Client: The target's only cysteine sits at the end of a helix, in the site our antibody Fv covers. The protein is a phage repressor from Veillonella, possibly just one domain.

Target: MDVQALKAKILSCGYNIVEFSDRVGIDRSTFYRRLDKDGNNFTIEEALRIKAVLSLTDSEAYSIFLSK

Starting Fv: VH: QVQLQESGPGLVKPSETLSLTCTVSGGSITESGNTWGWIRQPPGKGLEWIGSIYSNLRINYNPSLKSRVTISVDTSKNQFSLKMNSMTAADTAVYYCARFRFGVIYDSDNYDLLTDAYWGQGTLVTVSS VL: QSALTQPPSVSGAPGQRVAISCTGSSANIGAGYDVHWYQQLPRTAPKLLIYGNNKRPSGVPDRFSGSQSGTSASLVITGLQPEDEADYFCQSVEDNPVRYVFGTGTKVTVL

Co-folded model of the target and the binder:
């Protein structure tokens, strides 16, 4: 997945990583571990929660989670 | 095309509150992906970010100014506003409102067309007794 | 306070190359946050010149280019022209807390 794009989108919605992890219900240390592994370990449920909180379009979610 | 215009008094007395409004036209303040900011520039000096409000209505403030700054939005008027308490001569500056769209917006093959930054003309605010 | 340091001024003759450094830290540029550049002509608002480290908006000439490495960024102007005389600011972001950080600014003088 595109970690830099995810971080940029989180920031563009006014969150830091700590605030965002709390908002999506993912422990902050777990969230950082997901990012460190190129985001490959996010579950489908976690990705759907991220999509909902960031109001990602289907194209945006595809570009972040499924392309590259 | 989005346009921004600052309005408010050009002169403020020491210790009083500055109140500025930014009117947005050519786009909606609640449109996804937008960051709406207040930035100031003292005469002959650099740019200082004051704070931003996002399309989801979250607000971030410059920590150095946070104790005396309030940013608000009126979505029905397509406006966002700045209040800054306890003004001093050091607060004399040109105040800008701006719209930023940076980060990931993959709405199709048109990603680059969605990344931009537009600034208002700026309004000089002088703090003088 | 600014987190990004720029030289106060650079100068060059028409047709020459000038470079403007933007030095950040591990909290902003070094954390992988993009660098954007603004051109500010005298008595006007800033205008976006470079975004995403190295991308040009429509209408910006290709003689403007940006780059990023480590904790720093650079703006390069080739084929310097009289209308390039302006102030130039870099900008990035920090996320703990979230803040927009601007460079100290560089005045470009065309000789």
């Amino acid at each position: 997945m595109d970690v830099q794009a995810l971080k940029a989108k989180i920031l563009s919605c006014g969150y830091n990583i700590v605030e965002f992890s709390d908002r999506v219900g993912i422990d902050r240390s777990t969230f950082y571990r997901r990012l460190d592994k190129d985001g490959n370990n996010f579950t489908i449920e976690e990705a759907l929660r991220i999509k909902a909180v960031l109001s990602l379009t289907d194209s945006e979610a595809y570009s972040i989670f499924l392309s590259k | 095309q989005v346009q921004l215009q600052e309005s408010g008094p050009g002169l403020v007395k020491p210790s009083e509150t500055l109140s500025l409004t930014c009117t947005v036209s050519g786009g909606s303040i609640t449109e996804s992906g937008n960051t709406w900011g207040w930035i100031r520039q003292p005469p002959g000096k650099g740019l200082e970010w004051i704070g931003s409000i996002y399309s989801n209505l979250r607000i971030n403030y410059n920590p150095s100014l946070k104790s005396r700054v309030t940013i608000s939005v009126d979505t029905s008027k397509n406006q966002f506003s700045l209040k800054m308490n306890s003004m001093t001569a050091a607060d004399t500056a040109v105040y800008y409102c701006a719209r930023f769209r940076f980060g990931v917006i993959y709405d199709s093959d048109n990603y680059d067309l969605l990344t931009d930054a537009y600034w208002g003309q700026g309004t000089l605010v002088t703090v003088s007794s | 306070q600014s987190a990004l340091t720029q030289p106060p001024s650079v100068s060059g003759a028409p047709g020459q190359r000038v470079a403007i450094s933007c030095t950040g830290s591990s909290a902003n540029i070094g954390a992988g946050y993009d660098v954007h550049w603004y051109q500010q002509l005298p008595r006007t608002a800033p205008k976006l010149l470079i975004y995403g480290n190295n991308k040009r908006p429509s209408g910006v000439p290709d003689r403007f280019s940006g780059s990023q490495s480590g904790t720093s960024a650079s703006l390069v102007i080739t084929g310097l022209q009289p209308e390039d005389e302006a102030d130039y600011f870099c900008q990035s972001v920090e996320d703990n807390p979230v803040r927009y950080v601007f460079g100290t600014g560089t005045k470009v003088t065309v000789l």

Consultant: Numbering is sequential along each chain. Every structure and binding outcome here is computed, not measured.

Client: The first design changes heavy-chain asparagine 60 to aspartate, phenylalanine 102 to alanine and tyrosine 106 to methionine. The old residues graze the target's Gly14 and Ser12 and rest against its Glu60, respectively.

Consultant: Computed binding goes down sharply, with no reliable pose. Losing two aromatic rings may remove too much surface.

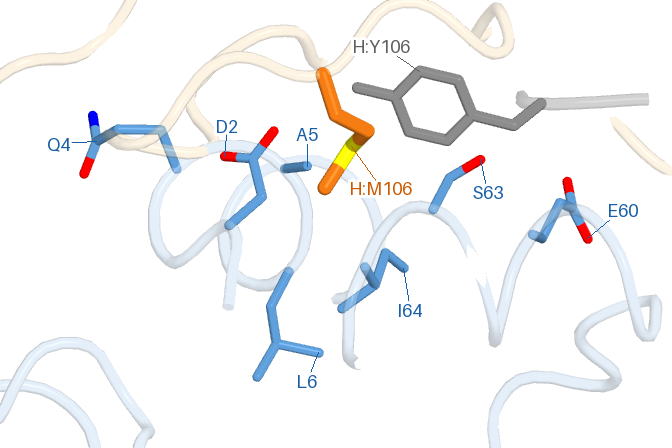
Heavy-chain tyrosine 106 to methionine, overlaid on the earlier pose near target Glu60 and Ser63, with the old side chain gray, the new orange and the target blue. Throughout, dashed lines are the polar contacts of just the one model drawn; the discussion ignores those that don't recur across predictions.

Client: What about heavy-chain phenylalanine 102 to asparagine and glycine 103 to methionine? The originals brush the target's Ser12 and Ala8.

Consultant: The pair is predicted to be tolerated, without gain, so the starting design remains the running best. Heavy-chain Asn102 skims the target helix, Met103 finds no steady partner, and Tyr111 meets target Tyr62. The ring at 102 seems dispensable here.

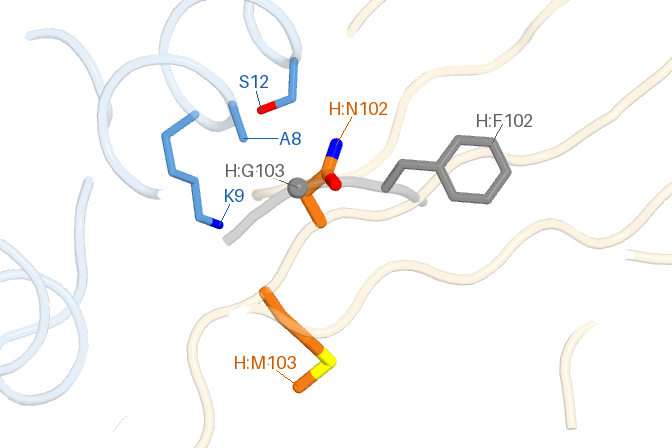
Heavy-chain phenylalanine 102 to asparagine and glycine 103 to methionine, beside target Ala8, Lys9 and Ser12.

Client: Take heavy-chain asparagine 60 to histidine with light-chain valine 98 to phenylalanine. The asparagine grazes target Gly14; the valine lies against target Leu11 and Asn16.

Consultant: Predicted binding is far weaker, and placement is uncertain. Either larger side chain might crowd that loop.

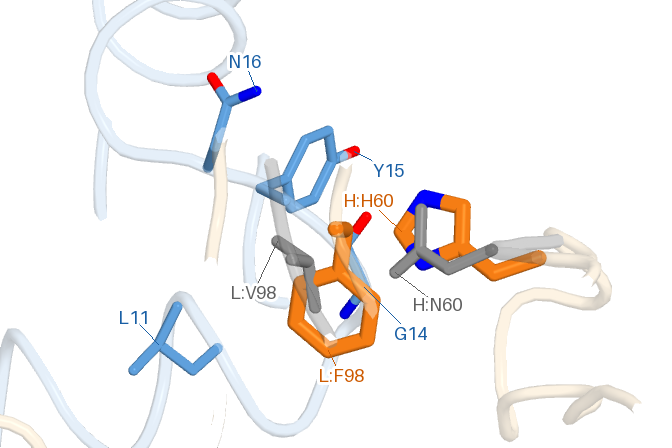
Light-chain valine 98 to phenylalanine and heavy-chain asparagine 60 to histidine, near target Leu11, Gly14 and Asn16.

Client: And heavy-chain isoleucine 105 to aspartate, plus light-chain asparagine 54 to aspartate and valine 98 to proline? The isoleucine brushes target Glu60, the asparagine has no steady contact, and the valine meets target Leu11 and Asn16.

Consultant: The calculation strongly disfavors this and settles on no pose. Aspartate could repel the target's glutamate, or proline could distort the light-chain loop.

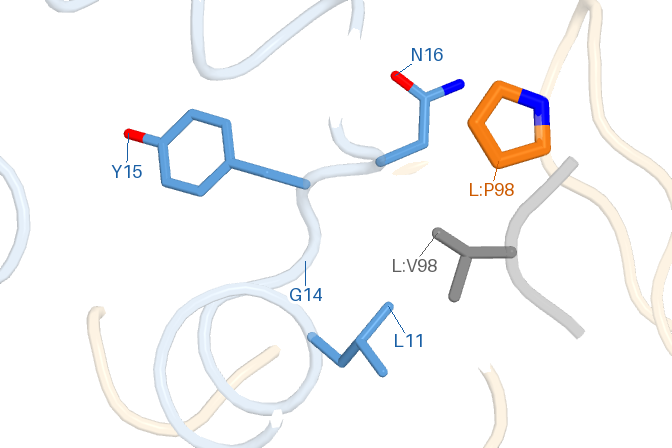
Light-chain valine 98 to proline, near target Leu11 and Asn16.

Client: Next come heavy-chain arginine 58 to alanine and isoleucine 105 to valine, with light-chain glutamate 94 to glycine. On the target, the arginine hydrogen-bonds to Gly14's backbone, lies against Tyr15 and salt-bridges Glu19. The isoleucine grazes target Glu60; the glutamate has no partner.

Consultant: This is predicted to be very damaging, leaving no dependable pose. I suspect the arginine's loss, since alanine offers neither its reach nor its charge.

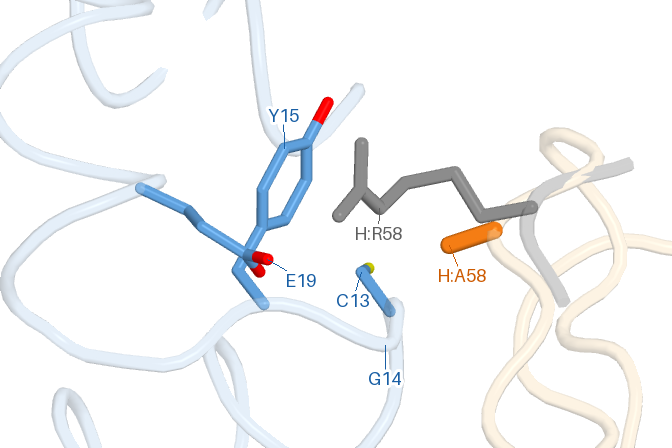
Heavy-chain arginine 58 to alanine, overlaid on the earlier pose by target Gly14, Tyr15 and Glu19.

Client: How about heavy-chain phenylalanine 102 to isoleucine and tyrosine 106 to aspartate, where the rings skim target Ser12 and lean on target Glu60?

Consultant: Computed binding goes down, and the pose is unresolved. Replacing a ring with a negative charge beside a glutamate is a plausible cause.

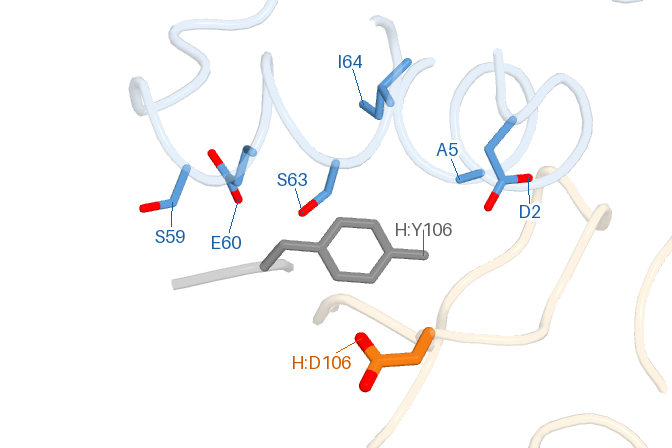
Heavy-chain tyrosine 106 to aspartate, overlaid on the earlier pose near target Asp2 and Glu60.

Client: Consider heavy-chain glycine 33 to asparagine, glycine 103 to threonine and aspartate 112 to asparagine. The glycines brush target Lys9 and Ala8; the aspartate makes no lasting contact.

Consultant: Predicted binding is stronger, and all three edits enter the running best. The pose shifts. Heavy-chain Asn33 hydrogen-bonds to target Lys9, Thr103 grazes target Glu60, and Asn112 remains unpartnered. Heavy-chain Phe102 and Tyr111 settle against target Ser12 and Ser63. The new bond may help, as may shedding a negative charge, but the effects cannot be separated.

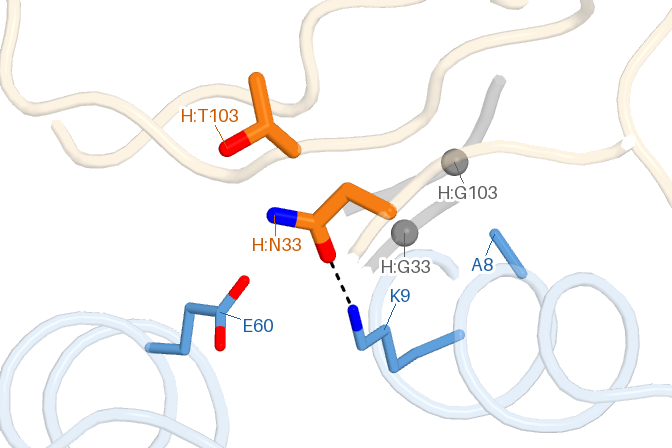
Heavy-chain glycine 33 to asparagine and glycine 103 to threonine, with target Ala8, Lys9 and Glu60.

Client: From there, what of heavy-chain tyrosine 54 to phenylalanine and phenylalanine 102 to leucine? The tyrosine covers target Ser12, Cys13 and Gly14; the phenylalanine rests on that serine.

Consultant: The calculation disfavors the pair. Heavy-chain Phe54 covers the same residues, and Leu102 adds target Ala8. Heavy-chain Ser55 gains hydrogen bonds to target Ser12, but those from heavy-chain Asn56 to target Cys13 and light-chain Ala31 to target Lys7 disappear. That rearrangement may be the cost.

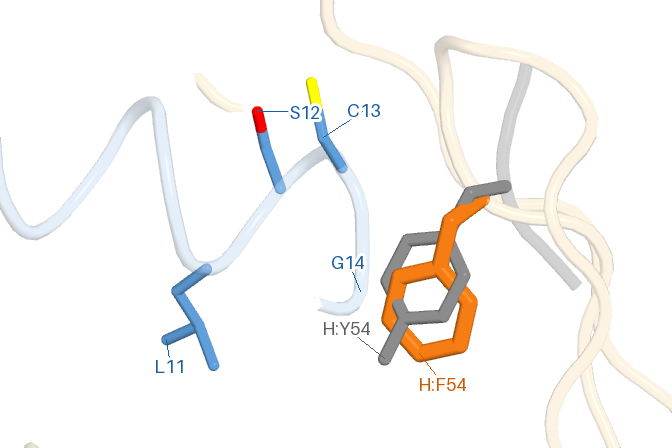
Heavy-chain tyrosine 54 to phenylalanine, against target Ser12, Cys13 and Gly14.

Client: Suppose we change heavy-chain tyrosine 54 to arginine, arginine 58 to histidine and threonine 103 to valine. The old residues cover the target's cysteine turn, hold its Gly14, Tyr15 and Glu19, and graze its Glu60, respectively.

Consultant: Computed binding goes down steeply, with no trustworthy pose. Histidine is shorter and mostly neutral, so probably cannot keep the salt bridge, and the tyrosine's flat surface goes too.

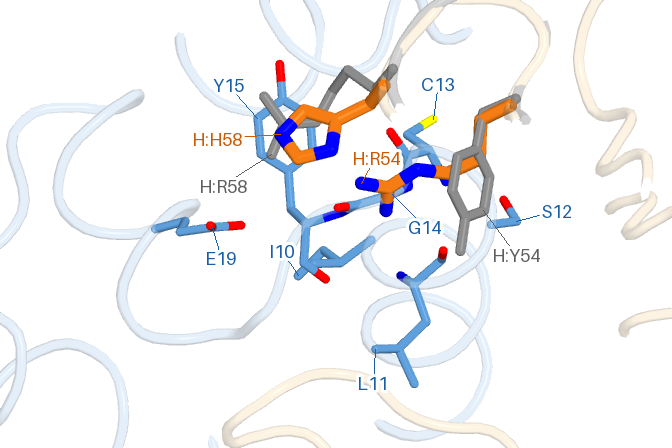
Heavy-chain tyrosine 54 to arginine and arginine 58 to histidine, overlaid on the earlier pose by target Cys13, Gly14 and Glu19.

Client: What about heavy-chain tyrosine 54 to leucine and light-chain tyrosine 33 to isoleucine? The first tyrosine covers target Ser12 through Gly14, the second target Lys7 and Leu11.

Consultant: Predicted binding is much weaker, and no convincing pose emerges. Branched side chains may not reproduce the rings' broad contact, even though they are hydrophobic.

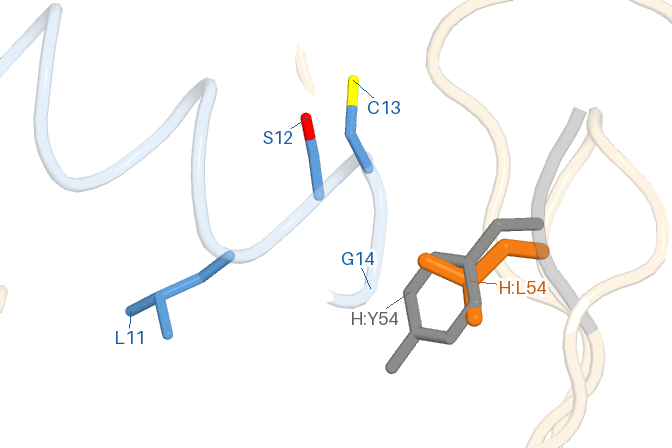
Heavy-chain tyrosine 54 to leucine, near target Ser12, Cys13 and Gly14.

Client: Then heavy-chain tyrosine 54 to proline, valine 104 to serine and tyrosine 111 to isoleucine? In order, they currently touch the target's cysteine turn, its Glu60, and its Tyr62 and Ser63.

Consultant: The set is predicted to be severely damaging. In a shifted pose, heavy-chain Pro54 keeps only target Cys13, Ser104 loses contact, and Ile111 moves to target Ala5. Light-chain Ala31 loses its bond to target Lys7. Thinner packing in several places probably adds up.

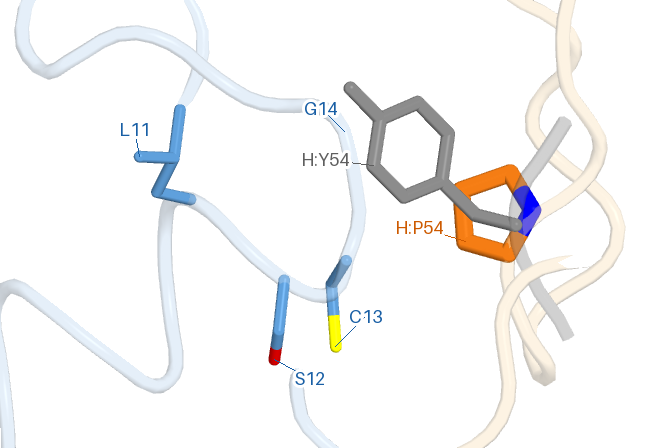
Heavy-chain tyrosine 54 to proline, beside target Ser12, Cys13 and Gly14.

Client: Another design has heavy-chain asparagine 33 to lysine, arginine 58 to phenylalanine and tyrosine 111 to glutamine. The originals engage the target's Lys9, its Gly14, Tyr15 and Glu19, and its Tyr62 and Ser63.

Consultant: It is heavily disfavored by the calculation, without a credible pose. Phenylalanine cannot form a salt bridge, and the new lysine may repel the target's.

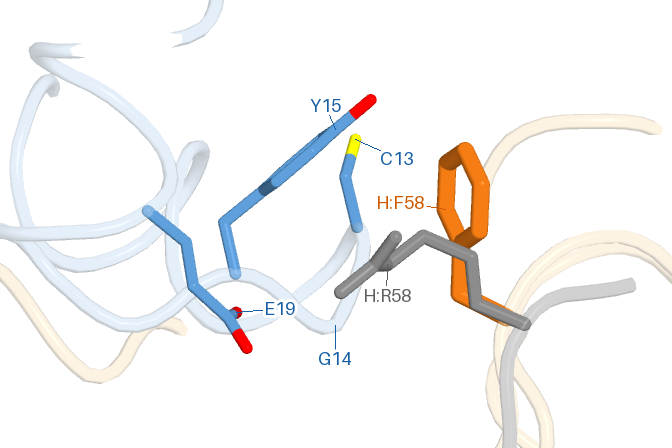
Heavy-chain arginine 58 to phenylalanine, overlaid on the earlier pose near target Tyr15 and Glu19.

Client: And light-chain valine 93 to tryptophan with valine 98 to serine? Both valines touch target Leu11, and the second also meets target Asn16.

Consultant: Computed binding goes a long way down, and the pose is undetermined. Tryptophan may be too bulky and serine too polar beside that leucine.

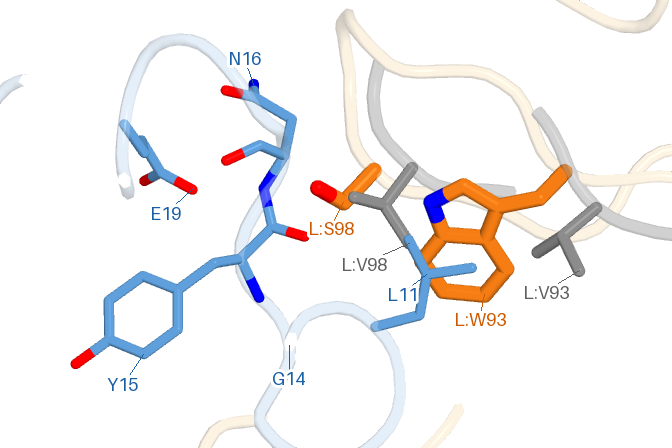
Light-chain valine 93 to tryptophan and valine 98 to serine, around target Leu11 and Asn16.

Client: What happens with heavy-chain phenylalanine 102 to leucine and tyrosine 111 to threonine? The rings lie on the target's Ser12 and on its Tyr62 and Ser63.

Consultant: This is predicted to be advantageous and becomes the running best. Heavy-chain Leu102 spans target Ala8 and Ser12. Heavy-chain Thr111 touches target Asp2 and Ser63, hydrogen-bonding to the Ser63 backbone and Ser67, while heavy-chain Tyr106 reaches target Tyr62. A short hydroxyl side chain seems to suit those serines. Leucine's acceptance here also suggests that its earlier partner, phenylalanine at 54, was the liability.

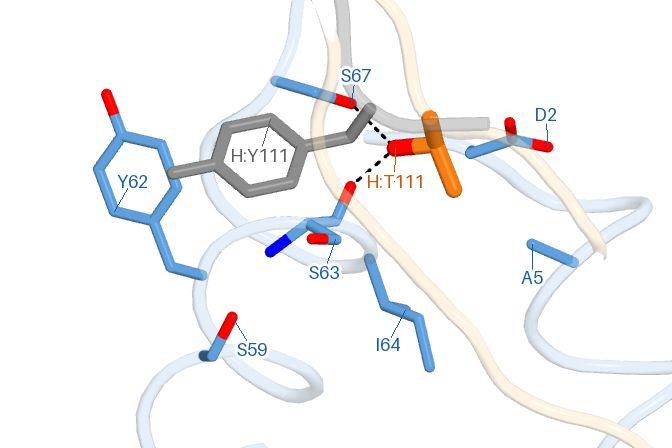
Heavy-chain tyrosine 111 to threonine, among target Asp2, Tyr62, Ser63 and Ser67.

Client: Now take heavy-chain asparagine 33 to lysine and aspartate 109 to proline. The asparagine hydrogen-bonds to target Lys9; the aspartate skims target Lys68.

Consultant: Predicted binding is weaker. Neither replacement holds a contact, the pose shifts, and heavy-chain Val104, Tyr106 and Thr111 lose packing, despite some light-chain gains. Lysine cannot accept a hydrogen bond from another lysine, and proline may reshape the loop.

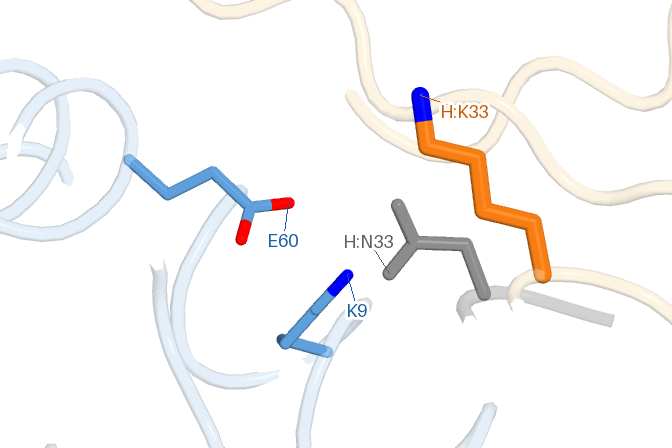
Heavy-chain asparagine 33 to lysine, near target Lys9 and Glu60.

Client: How about heavy-chain serine 32 to asparagine, threonine 115 to tyrosine and aspartate 116 to glutamate? None steadily touches the target.

Consultant: Computed binding is essentially unchanged, so the running best stands. Heavy-chain Asn32 bonds to the backbone of target Ser55, while the other two stay unengaged. Light-chain Asp95 gains target Asn16 but loses target Leu11, and other packing slips. The gains and losses apparently cancel.

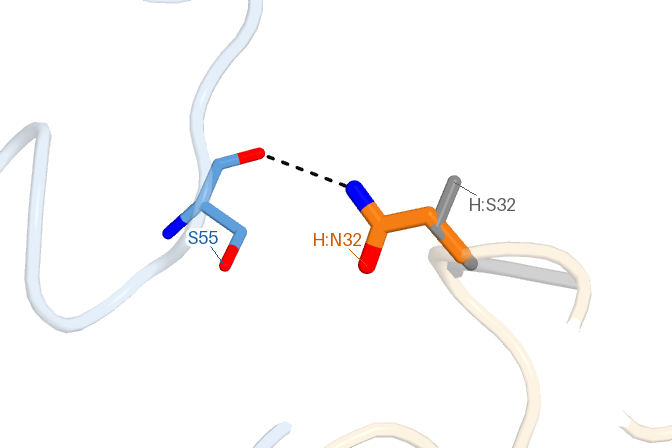
Heavy-chain serine 32 to asparagine, beside target Ser55.

Client: And heavy-chain asparagine 33 to tyrosine, tyrosine 54 to asparagine and aspartate 109 to glutamate? The originals bond to the target's Lys9, cover its cysteine turn and brush its Lys68.

Consultant: The calculation disfavors them by a wide margin. Heavy-chain Tyr33 lies against target Lys9 and hydrogen-bonds to target Glu60. However, heavy-chain Asn54 retains only target Cys13, Glu109 has no partner, and Leu102 leaves target Ser12. Reduced coverage of the helix end probably outweighs the new contacts.

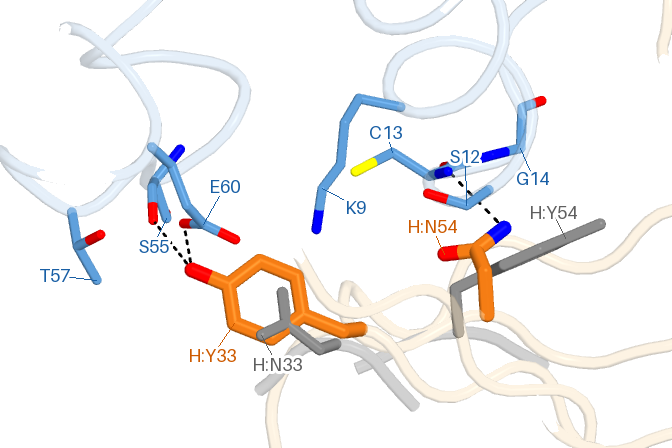
Heavy-chain tyrosine 54 to asparagine and asparagine 33 to tyrosine, near target Lys9, Cys13 and Glu60.

Client: What of heavy-chain threonine 111 to tyrosine and leucine 113 to tyrosine? The threonine engages target Asp2, Ser63 and Ser67; the leucine touches target Ala5.

Consultant: Computed binding goes up, and both edits are kept. The restored heavy-chain Tyr111 has no steady contact, but Tyr113 lies against target Gln4 and Ala8. Heavy-chain Asn112 now hydrogen-bonds to target Asp2, and Val104's backbone to target Glu60, though some packing elsewhere is lost. The new ring may seat the loop better along the helix, making the threonine's bonds dispensable.

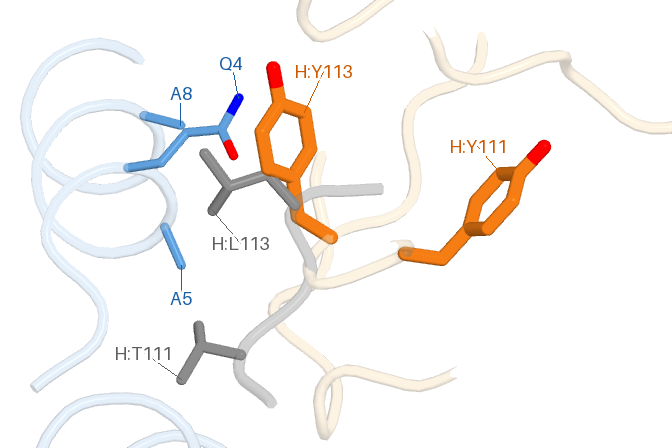
Heavy-chain threonine 111 to tyrosine and leucine 113 to tyrosine, with the old binder overlaid on the new pose by target Gln4, Ala5 and Ala8.

Client: Where does that leave us?

Consultant: That design is the overall best, with a confident modelled interface and far stronger predicted binding than the start. It carries heavy-chain Asn33, Leu102, Thr103, Asn112 and Tyr113, with the light chain unchanged.

Final Fv: VH: QVQLQESGPGLVKPSETLSLTCTVSGGSITESNNTWGWIRQPPGKGLEWIGSIYSNLRINYNPSLKSRVTISVDTSKNQFSLKMNSMTAADTAVYYCARFRLTVIYDSDNYNYLTDAYWGQGTLVTVSS VL: QSALTQPPSVSGAPGQRVAISCTGSSANIGAGYDVHWYQQLPRTAPKLLIYGNNKRPSGVPDRFSGSQSGTSASLVITGLQPEDEADYFCQSVEDNPVRYVFGTGTKVTVL

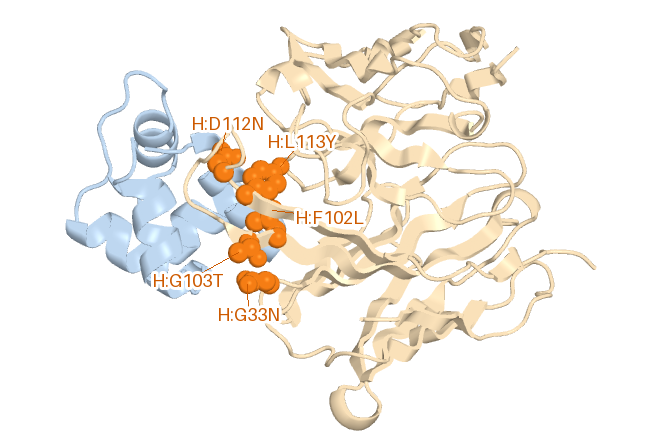
The final complex, with the target pale blue, the binder pale orange and side chains that differ from the start as orange spheres.

Client: So what does this target want?

Consultant: Around its cysteine, the predictions favor heavy-chain Tyr54 covering the helix end, Asn56 and Asn60 bonding to the target backbone, and a long, positive Arg58 reaching target Glu19. Along the helix, they favor a hydrogen-bond acceptor at heavy-chain 33 for target Lys9, leucine at 102, a neutral amide at 112 for target Asp2 and Gln4, and a ring at 113. Heavy-chain Val104 and Tyr106 supply packing across the target's Glu60 to Ser67 stretch. Around target Leu11 and Asn16, they favor light-chain Tyr33 and compact valines at 93 and 98.

They discourage replacing heavy-chain Tyr54, Arg58 or those light-chain valines, and placing acids near target Glu60 or lysine opposite target Lys9. Since every design combines edits, these single-position preferences remain inferences.